# Fitting a nanobody to a VapC toxin

A tryptophan, bulky and aromatic, stands on a helix at this binding site, with a histidine one turn away and a flat-sided arginine on a nearby loop. The target is a type II toxin-antitoxin system VapC family toxin from a Euzebyaceae bacterium, possibly one domain of it. Every structure and outcome described here is computed, not measured.

Target sequence: MILLDTHTLLWWLAGGSPLGGEAVKRISSRQTRVLVSAVSVFEIETKRRLGRLRAPQGVVDAVTAEGFDLLVLDGAQAELAGALEWSHRDPFDRLLVAQSRLRAAPLLTADAHIIDFEATAIPAF

Starting nanobody: QVQLVESGGGSVQAGGSLRLSCAASGVTSSIFDMGWFRQAPGKQREFVAAIDSDDGKTYYADSVKGRFTITRDNAKNTMYLQMDSLKPEDTAVYYCNALSADPDLGWQAYWGQGTQVTVSS

Predicted complex (target, then binder):
Amino acid sequence: MILLDTHTLLWWLAGGSPLGGEAVKRISSRQTRVLVSAVSVFEIETKRRLGRLRAPQGVVDAVTAEGFDLLVLDGAQAELAGALEWSHRDPFDRLLVAQSRLRAAPLLTADAHIIDFEATAIPAF
Amino acid sequence: QVQLVESGGGSVQAGGSLRLSCAASGVTSSIFDMGWFRQAPGKQREFVAAIDSDDGKTYYADSVKGRFTITRDNAKNTMYLQMDSLKPEDTAVYYCNALSADPDLGWQAYWGQGTQVTVSS
Repeated sequence: MILLDTHTLLWWLAGGSPLGGEAVKRISSRQTRVLVSAVSVFEIETKRRLGRLRAPQGVVDAVTAEGFDLLVLDGAQAELAGALEWSHRDPFDRLLVAQSRLRAAPLLTADAHIIDFEATAIPAF
Repeated sequence: QVQLVESGGGSVQAGGSLRLSCAASGVTSSIFDMGWFRQAPGKQREFVAAIDSDDGKTYYADSVKGRFTITRDNAKNTMYLQMDSLKPEDTAVYYCNALSADPDLGWQAYWGQGTQVTVSS
């Protein structure tokens, strides 16, 4: 099973063309359970609200339509995210890494900060 | 629809600098992210950098981190890539990309036609 970071999710929803071949293979495999975090949903919706207007489909509906599973955020994950011995301060990235660890779901990401820090992270490109 | 036009490519000696521009037009209010990808002959396209249209958060490939800087001018709907300390391995066609939340079509990726960057030793 794998966890998508926010940008990887959006690139996939846009047809997958920016993503590398390994990322596409993993996300499209019927044997792979793909998780999407509520943290990513919040990040997307926050940015959408600040930008305007009508979105054609909500992110939760898009995730469900792809057959991906929505991962809730719990207190243990939030506690670990705050405690990570990592100088990277982005709260969304810290929460995603914590979820990846506690769910044993490798994080699929293009973010070099995450790839450098998290040994199980899978490059999206 | 979104149209993207790259400019600023060219030839430069190793250690030199170039600045790429990507001008967005059309339904630019639907743009969520913009970024740069590159493709060298015989290689797969690779991610270079991205910038969020709303909060300006930036993302870089490890191979360019510390050498390249992505910026955005929202008033001009233009994204820039400042490329410093260029190496021969940076030689590629550079493509501008926009990730859009289209109200009718959903999430869409738009691509420019590319601009050649050549770095000679």

Numbering runs sequentially along each chain, without an antibody scheme. Substitutions are all in the binder, and each mutant is compared with the parent, the best design so far.

## 1. D104G/G106A

In the binder's CDR3, Asp104 grazes target Arg54 and Gly106 grazes target Pro56. Changing both is predicted to be harmful, and the parent stays. The mutant has no reliable pose to inspect. Moving a glycine may disturb the loop's shape, but neither substitution can be singled out.

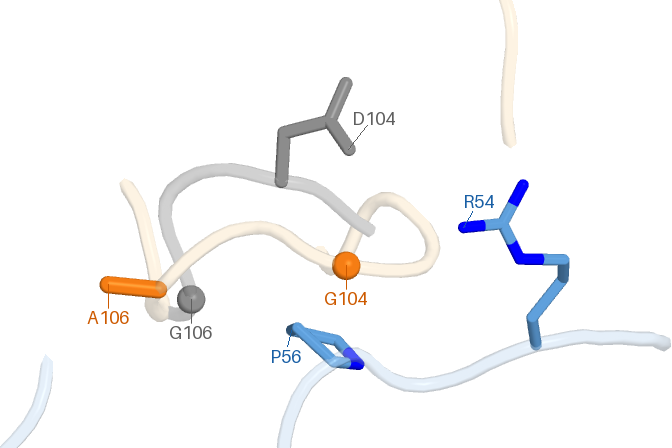
D104G/G106A laid onto the parent's pose near target Arg54 and Pro56, with old side chains gray, new ones orange and target residues blue. Dashes in these pictures mark polar contacts in a single prediction; the text goes by what most predictions agree on, which may be fewer bonds.

## 2. D33S

Asp33 of CDR1 lies against target His7 and hydrogen bonds to it. The serine mutant is predicted to bind better and becomes the parent.

The pose shifts, leaving Ser33 just brushing target Trp11. Binder Asp52 takes over at His7, and binder Ser29 gains a hydrogen bond to target Arg54. A small, neutral side chain probably suits the tryptophan's surroundings better than a charge does.

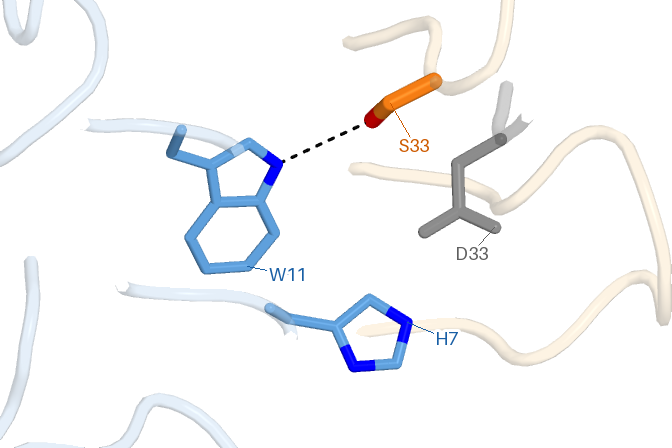
D33S with target His7 and Trp11.

## 3. N97K

Asn97, at the base of CDR3, lightly touches target Pro18. Lysine here is predicted to be very harmful and is discarded. No dependable pose emerges, so contacts cannot explain the result, though a long, charged side chain may fit poorly beside the proline.

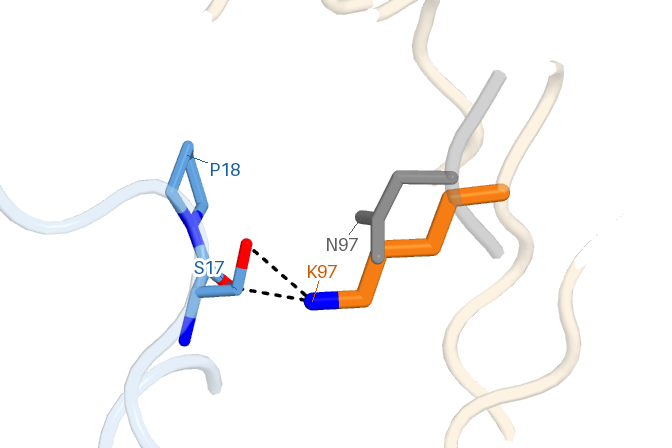
N97K near target Ser17 and Pro18.

## 4. S29Q/Y59N

Ser29 of CDR1 hydrogen bonds to target Arg54. Tyr59 of CDR2 hydrogen bonds to target His7 and packs against His7, Trp11, Ala110 and Asp111. Replacing both is predicted to be harmless but brings no gain, so the parent stands.

Both new side chains only skim the target. In a shifted pose, binder Phe32 reaches target Ile44 and Lys47, and binder Phe47 meets target Trp11, which may offset the losses.

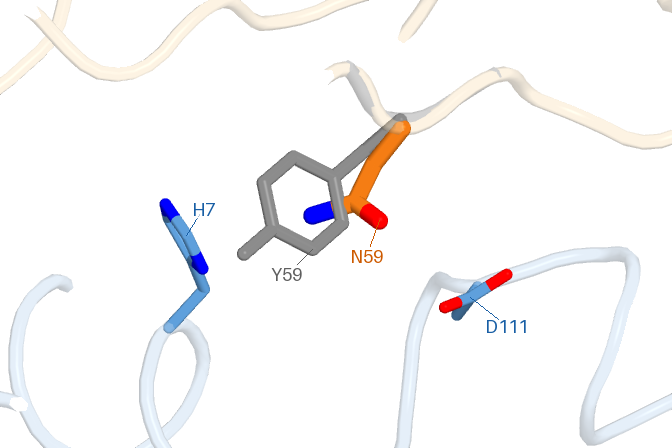
Y59N near target His7 and Asp111, with the parent laid onto the new pose.

## 5. D55S

Asp55 of CDR2 has no lasting contact with the target. Serine leaves predicted binding about the same and is not kept. It finds no partner either. Binder Ser29 and Asp52 lose their hydrogen bonds to the target, which suggests that these bonds are individually dispensable.

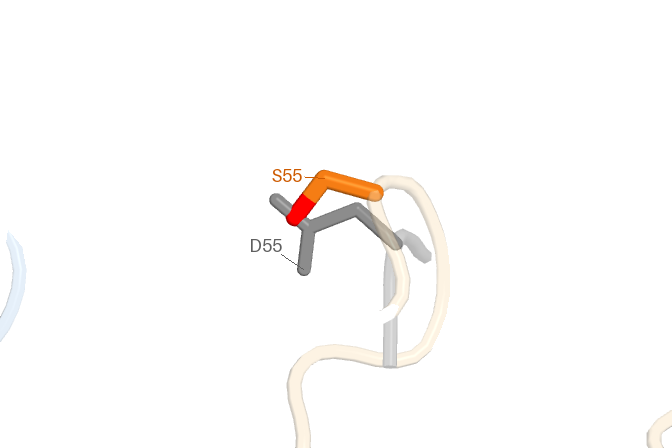
D55S, with no target residue close enough to draw.

## 6. S30F

Ser30 of CDR1 sits at the edge of target Arg54. With phenylalanine, the design is predicted to bind worse, and the parent remains.

The ring does pack on the arginine, but binder Ser29 loses its hydrogen bond there, and binder Asp102 loses both its salt bridge and its backbone hydrogen bond to that residue. The bulky ring appears to displace more useful partners.

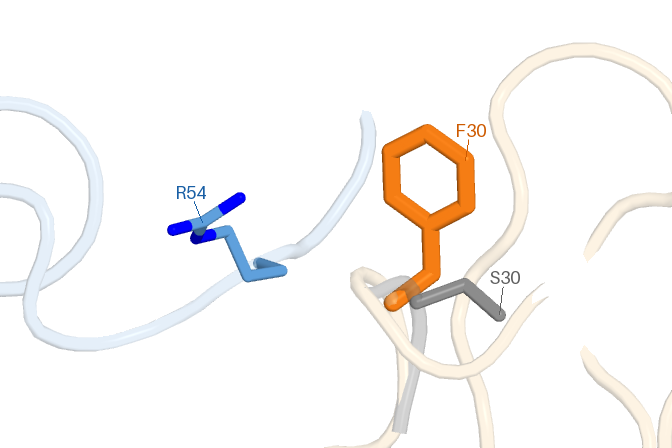
S30F beside target Arg54.

## 7. K57Q/L99K

Lys57 of CDR2 forms a salt bridge with target Asp111, while Leu99 of CDR3 packs on target Trp11, Ala14 and Pro18. The pair of substitutions is predicted to be neutral and is not carried forward.

Gln57 has no stable contact. Lys99 lies along target Ala14 and Ser17, hydrogen bonding to their backbones and to the serine side chain. Gains and losses may cancel, or neither may matter much.

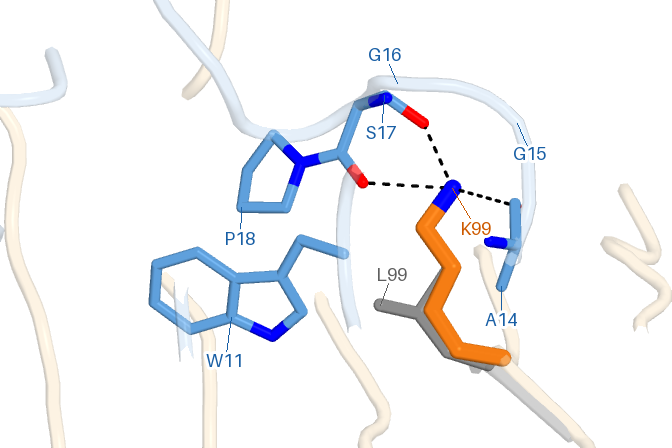
L99K with target Trp11 and the stretch from Ala14 to Pro18.

## 8. S33G

Ser33 makes only glancing contact with target Trp11. Trimming it to glycine is predicted to be harmful, so serine stays.

Gly33 has no steady contact, binder Tyr59 leaves Trp11, and binder Ser29 releases target Arg54, while salt bridges rearrange elsewhere. Since aspartate also fares worse than serine, this position seems to favor a small, neutral side chain, perhaps because glycine leaves a gap or loosens the loop.

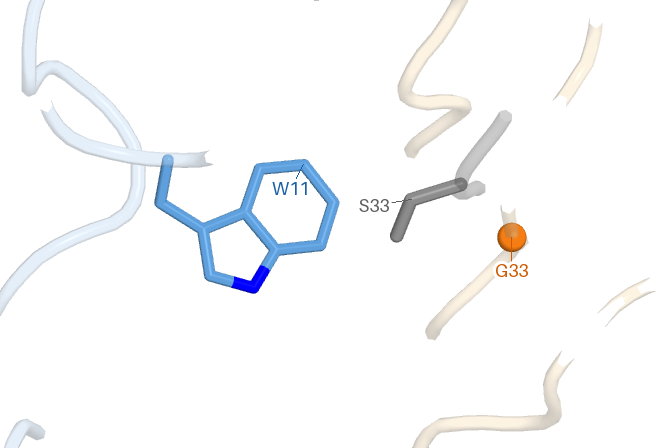
S33G beside target Trp11.

## 9. G106P

Gly106 of CDR3 lies just within reach of target Pro56. The proline mutant is predicted to bind worse and is dropped.

Pro106 makes no lasting contact, and binder Pro103 and Trp111 lose their packing on target Arg54 and Ser17, respectively. CDR3 may need a backbone shape that glycine allows, which would also fit the earlier mutant containing G106A.

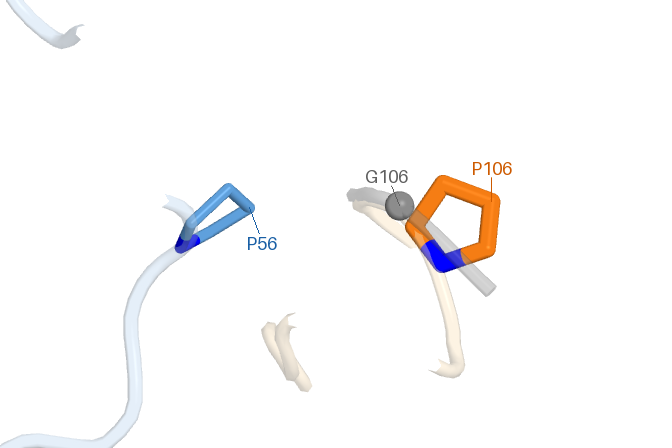
G106P near target Pro56.

## 10. S29T

Ser29 offers its hydroxyl to target Arg54 in a hydrogen bond. Threonine makes no appreciable difference to predicted binding, and the parent is unchanged. The same bond forms, and the extra methyl group apparently adds nothing.

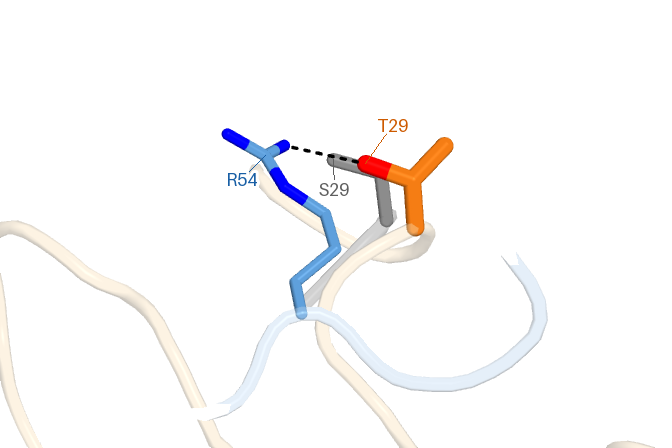
S29T beside target Arg54.

## 11. S29D

The same Ser29, hydrogen bonded to target Arg54, now becomes aspartate. This substitution is predicted to be helpful and joins D33S in the parent.

Asp29 packs on the arginine and forms a salt bridge with it. Elsewhere, binder Tyr59 gains packing on target Phe125, and binder Asp52 stops packing on target His7. Charge is the likely advantage, since neither threonine nor glutamine, the latter tried with Y59N, improves on serine.

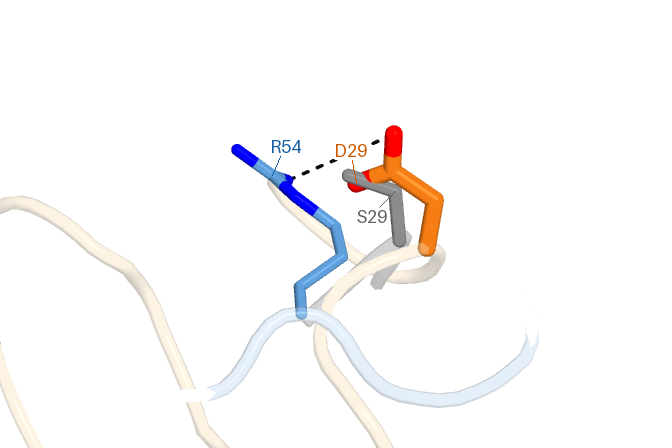
S29D beside target Arg54.

## 12. D52E

Asp52 of CDR2 hydrogen bonds to target His7. Lengthening it to glutamate is predicted to be harmless, without benefit, and is not adopted. Glu52 packs on the histidine instead, apparently an even trade for the hydrogen bond.

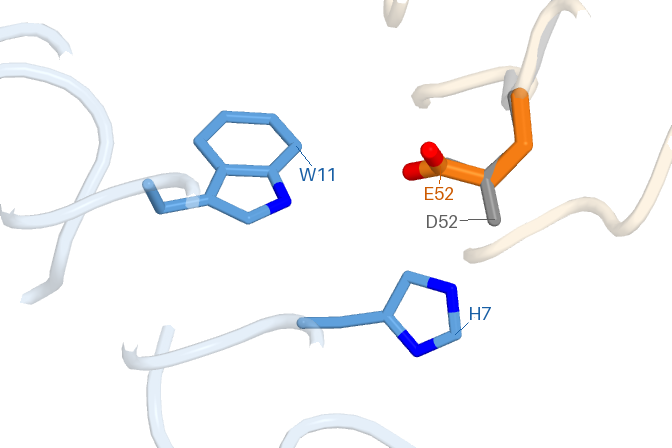
D52E near target His7 and Trp11.

## 13. A109N

Ala109, late in CDR3, brushes target Ala14. The asparagine mutant is predicted to bind about as well as the parent, which is retained. Asn109 adds a hydrogen bond to target Ser17, but such a bond may only replace one made with water.

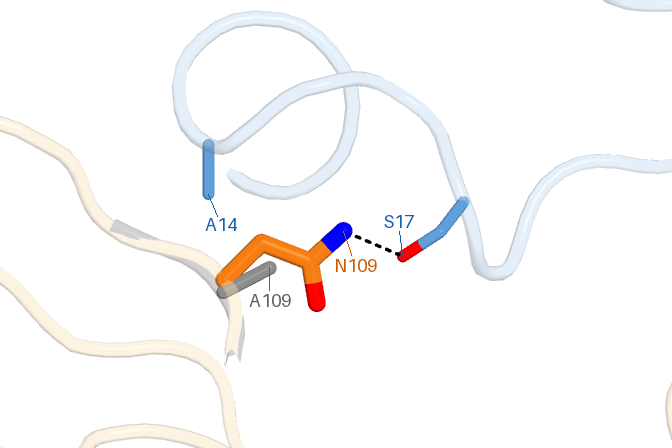
A109N near target Ala14 and Ser17.

## 14. D102P

Asp102 of CDR3 forms a salt bridge with target Arg54. With proline in its place, the design is predicted to bind far worse, so aspartate stays.

Pro102 has no steady contact, and neighboring Pro103 comes off the arginine. New contacts, including binder Ala101 on target Pro56, do not compensate. Proline removes both the charge and the backbone NH while restricting the loop, and any of these could contribute.

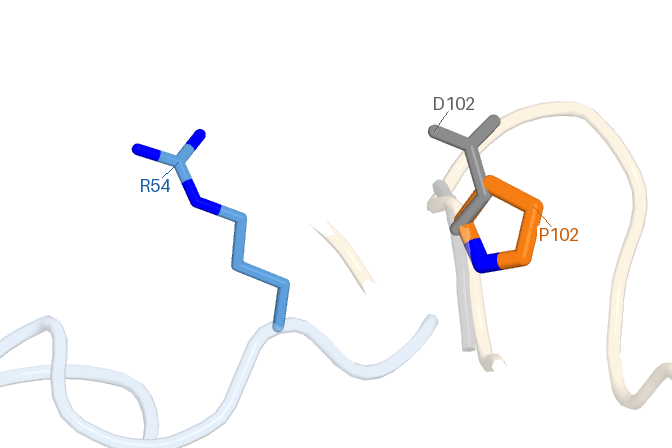
D102P near target Arg54.

## 15. L99S

Leu99 of CDR3 rests against target Trp11, Ala14 and Pro18. Shrinking it to serine is predicted to be helpful, making this mutant the parent.

Ser99 only grazes those residues, but binder Phe32 and Ser33 now pack on Trp11, and binder Ala109 forms a backbone hydrogen bond with target Ala14. Binder Tyr59 loses its hydrogen bond to target His7. Less bulk probably lets the surrounding loops settle closer, something the long lysine tried earlier would not offer.

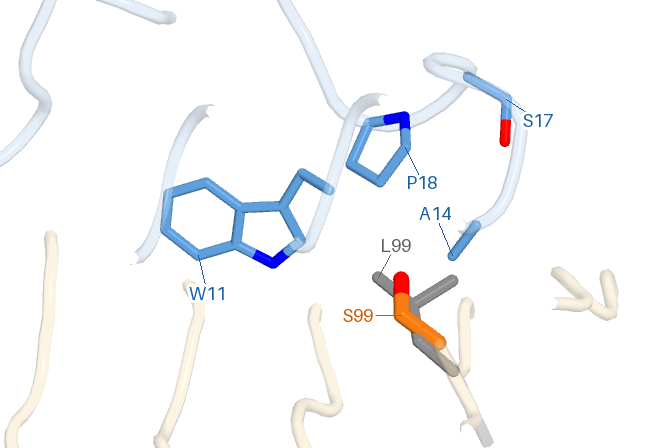
L99S with target Trp11, Ala14, Ser17 and Pro18.

## 16. D52Y/Y59I

In CDR2, Asp52 hydrogen bonds to target His7, and Tyr59 packs on target Trp11, Ala110 and Phe125. The double mutant is predicted to bind better, and both substitutions enter the parent.

Tyr52 lies against His7 and Trp11, while Ile59 keeps the Ala110 contact. Binder framework residues Phe37 and Trp111 gain packing on target Phe125 and Pro18, respectively, though binder Ser33 stops packing on Trp11. Relocating the aromatic ring may cover this patch better, but the credit belongs to the pair.

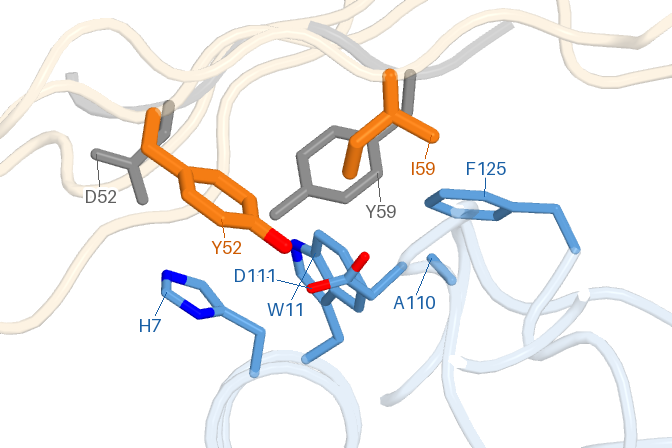
D52Y/Y59I with target His7, Trp11, Ala110, Asp111 and Phe125.

## 17. S30T/Y52L

Ser30 of CDR1 skims target Arg54, and Tyr52 of CDR2 packs on target His7 and Trp11. Together, the substitutions leave predicted binding essentially level, and the parent stands.

Leu52 covers the same residues as tyrosine, suggesting that nonpolar surface matters more here than aromaticity. Thr30 packs on Arg54, while binder Asp102 loses its backbone hydrogen bond there, a partial echo of S30F.

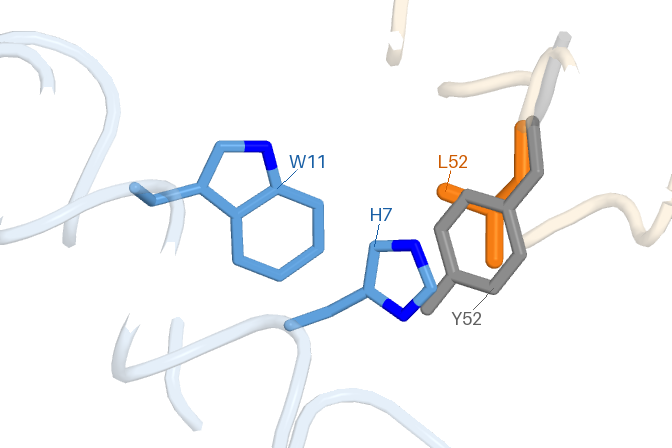
Y52L with target His7 and Trp11.

## The resulting design

The best design is mutant 16, carrying S29D/D33S/D52Y/Y59I/L99S. It is predicted to bind far better than the starting nanobody, and its interface is modelled with confidence.

Final nanobody: QVQLVESGGGSVQAGGSLRLSCAASGVTDSIFSMGWFRQAPGKQREFVAAIYSDDGKTIYADSVKGRFTITRDNAKNTMYLQMDSLKPEDTAVYYCNASSADPDLGWQAYWGQGTQVTVSS

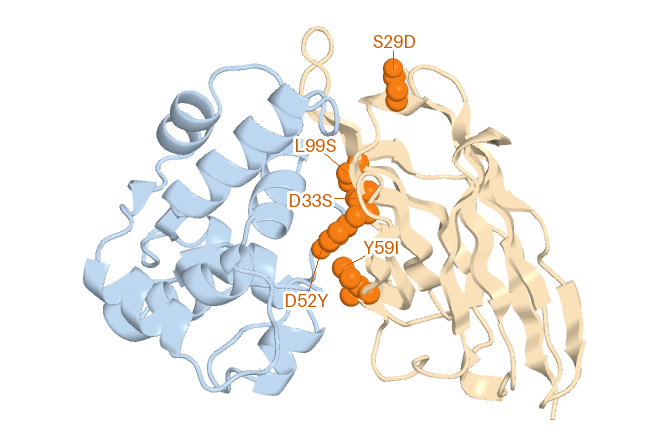
The whole final complex, with the target pale blue, the binder pale orange and side chains that differ from the start as orange spheres.

## What this target wants from a binder

At target Arg54, the predictions favor acidic partners. Binder Asp29 and Asp102 form salt bridges with it, Asp102 also bonds to its backbone, and Pro103 packs alongside. Nearby, binder Asp54 pairs with target Lys47.

Around target Trp11, they favor nonpolar cover with small, polar neighbors. Binder Phe32 and Trp107 lie on the helix, Tyr52 covers target His7 and Trp11, and Ile59 meets target Ala110. Leucine also appears workable at 52. Serine suits binder positions 33 and 99, with Ser33 hydrogen bonding to Trp11 in the final model. The framework completes the interface, with Phe37 and Phe47 on target Phe125 and Trp111 on target Ser17 and Pro18.

The predictions argue against a bulky ring at binder position 30, aspartate or glycine at 33, lysine at 97, and proline at 102 or 106, and they favor keeping Gly106. An added contact is not enough in itself: the mutants that are predicted to bind better tend to match the target's charge or let neighboring residues fit more closely.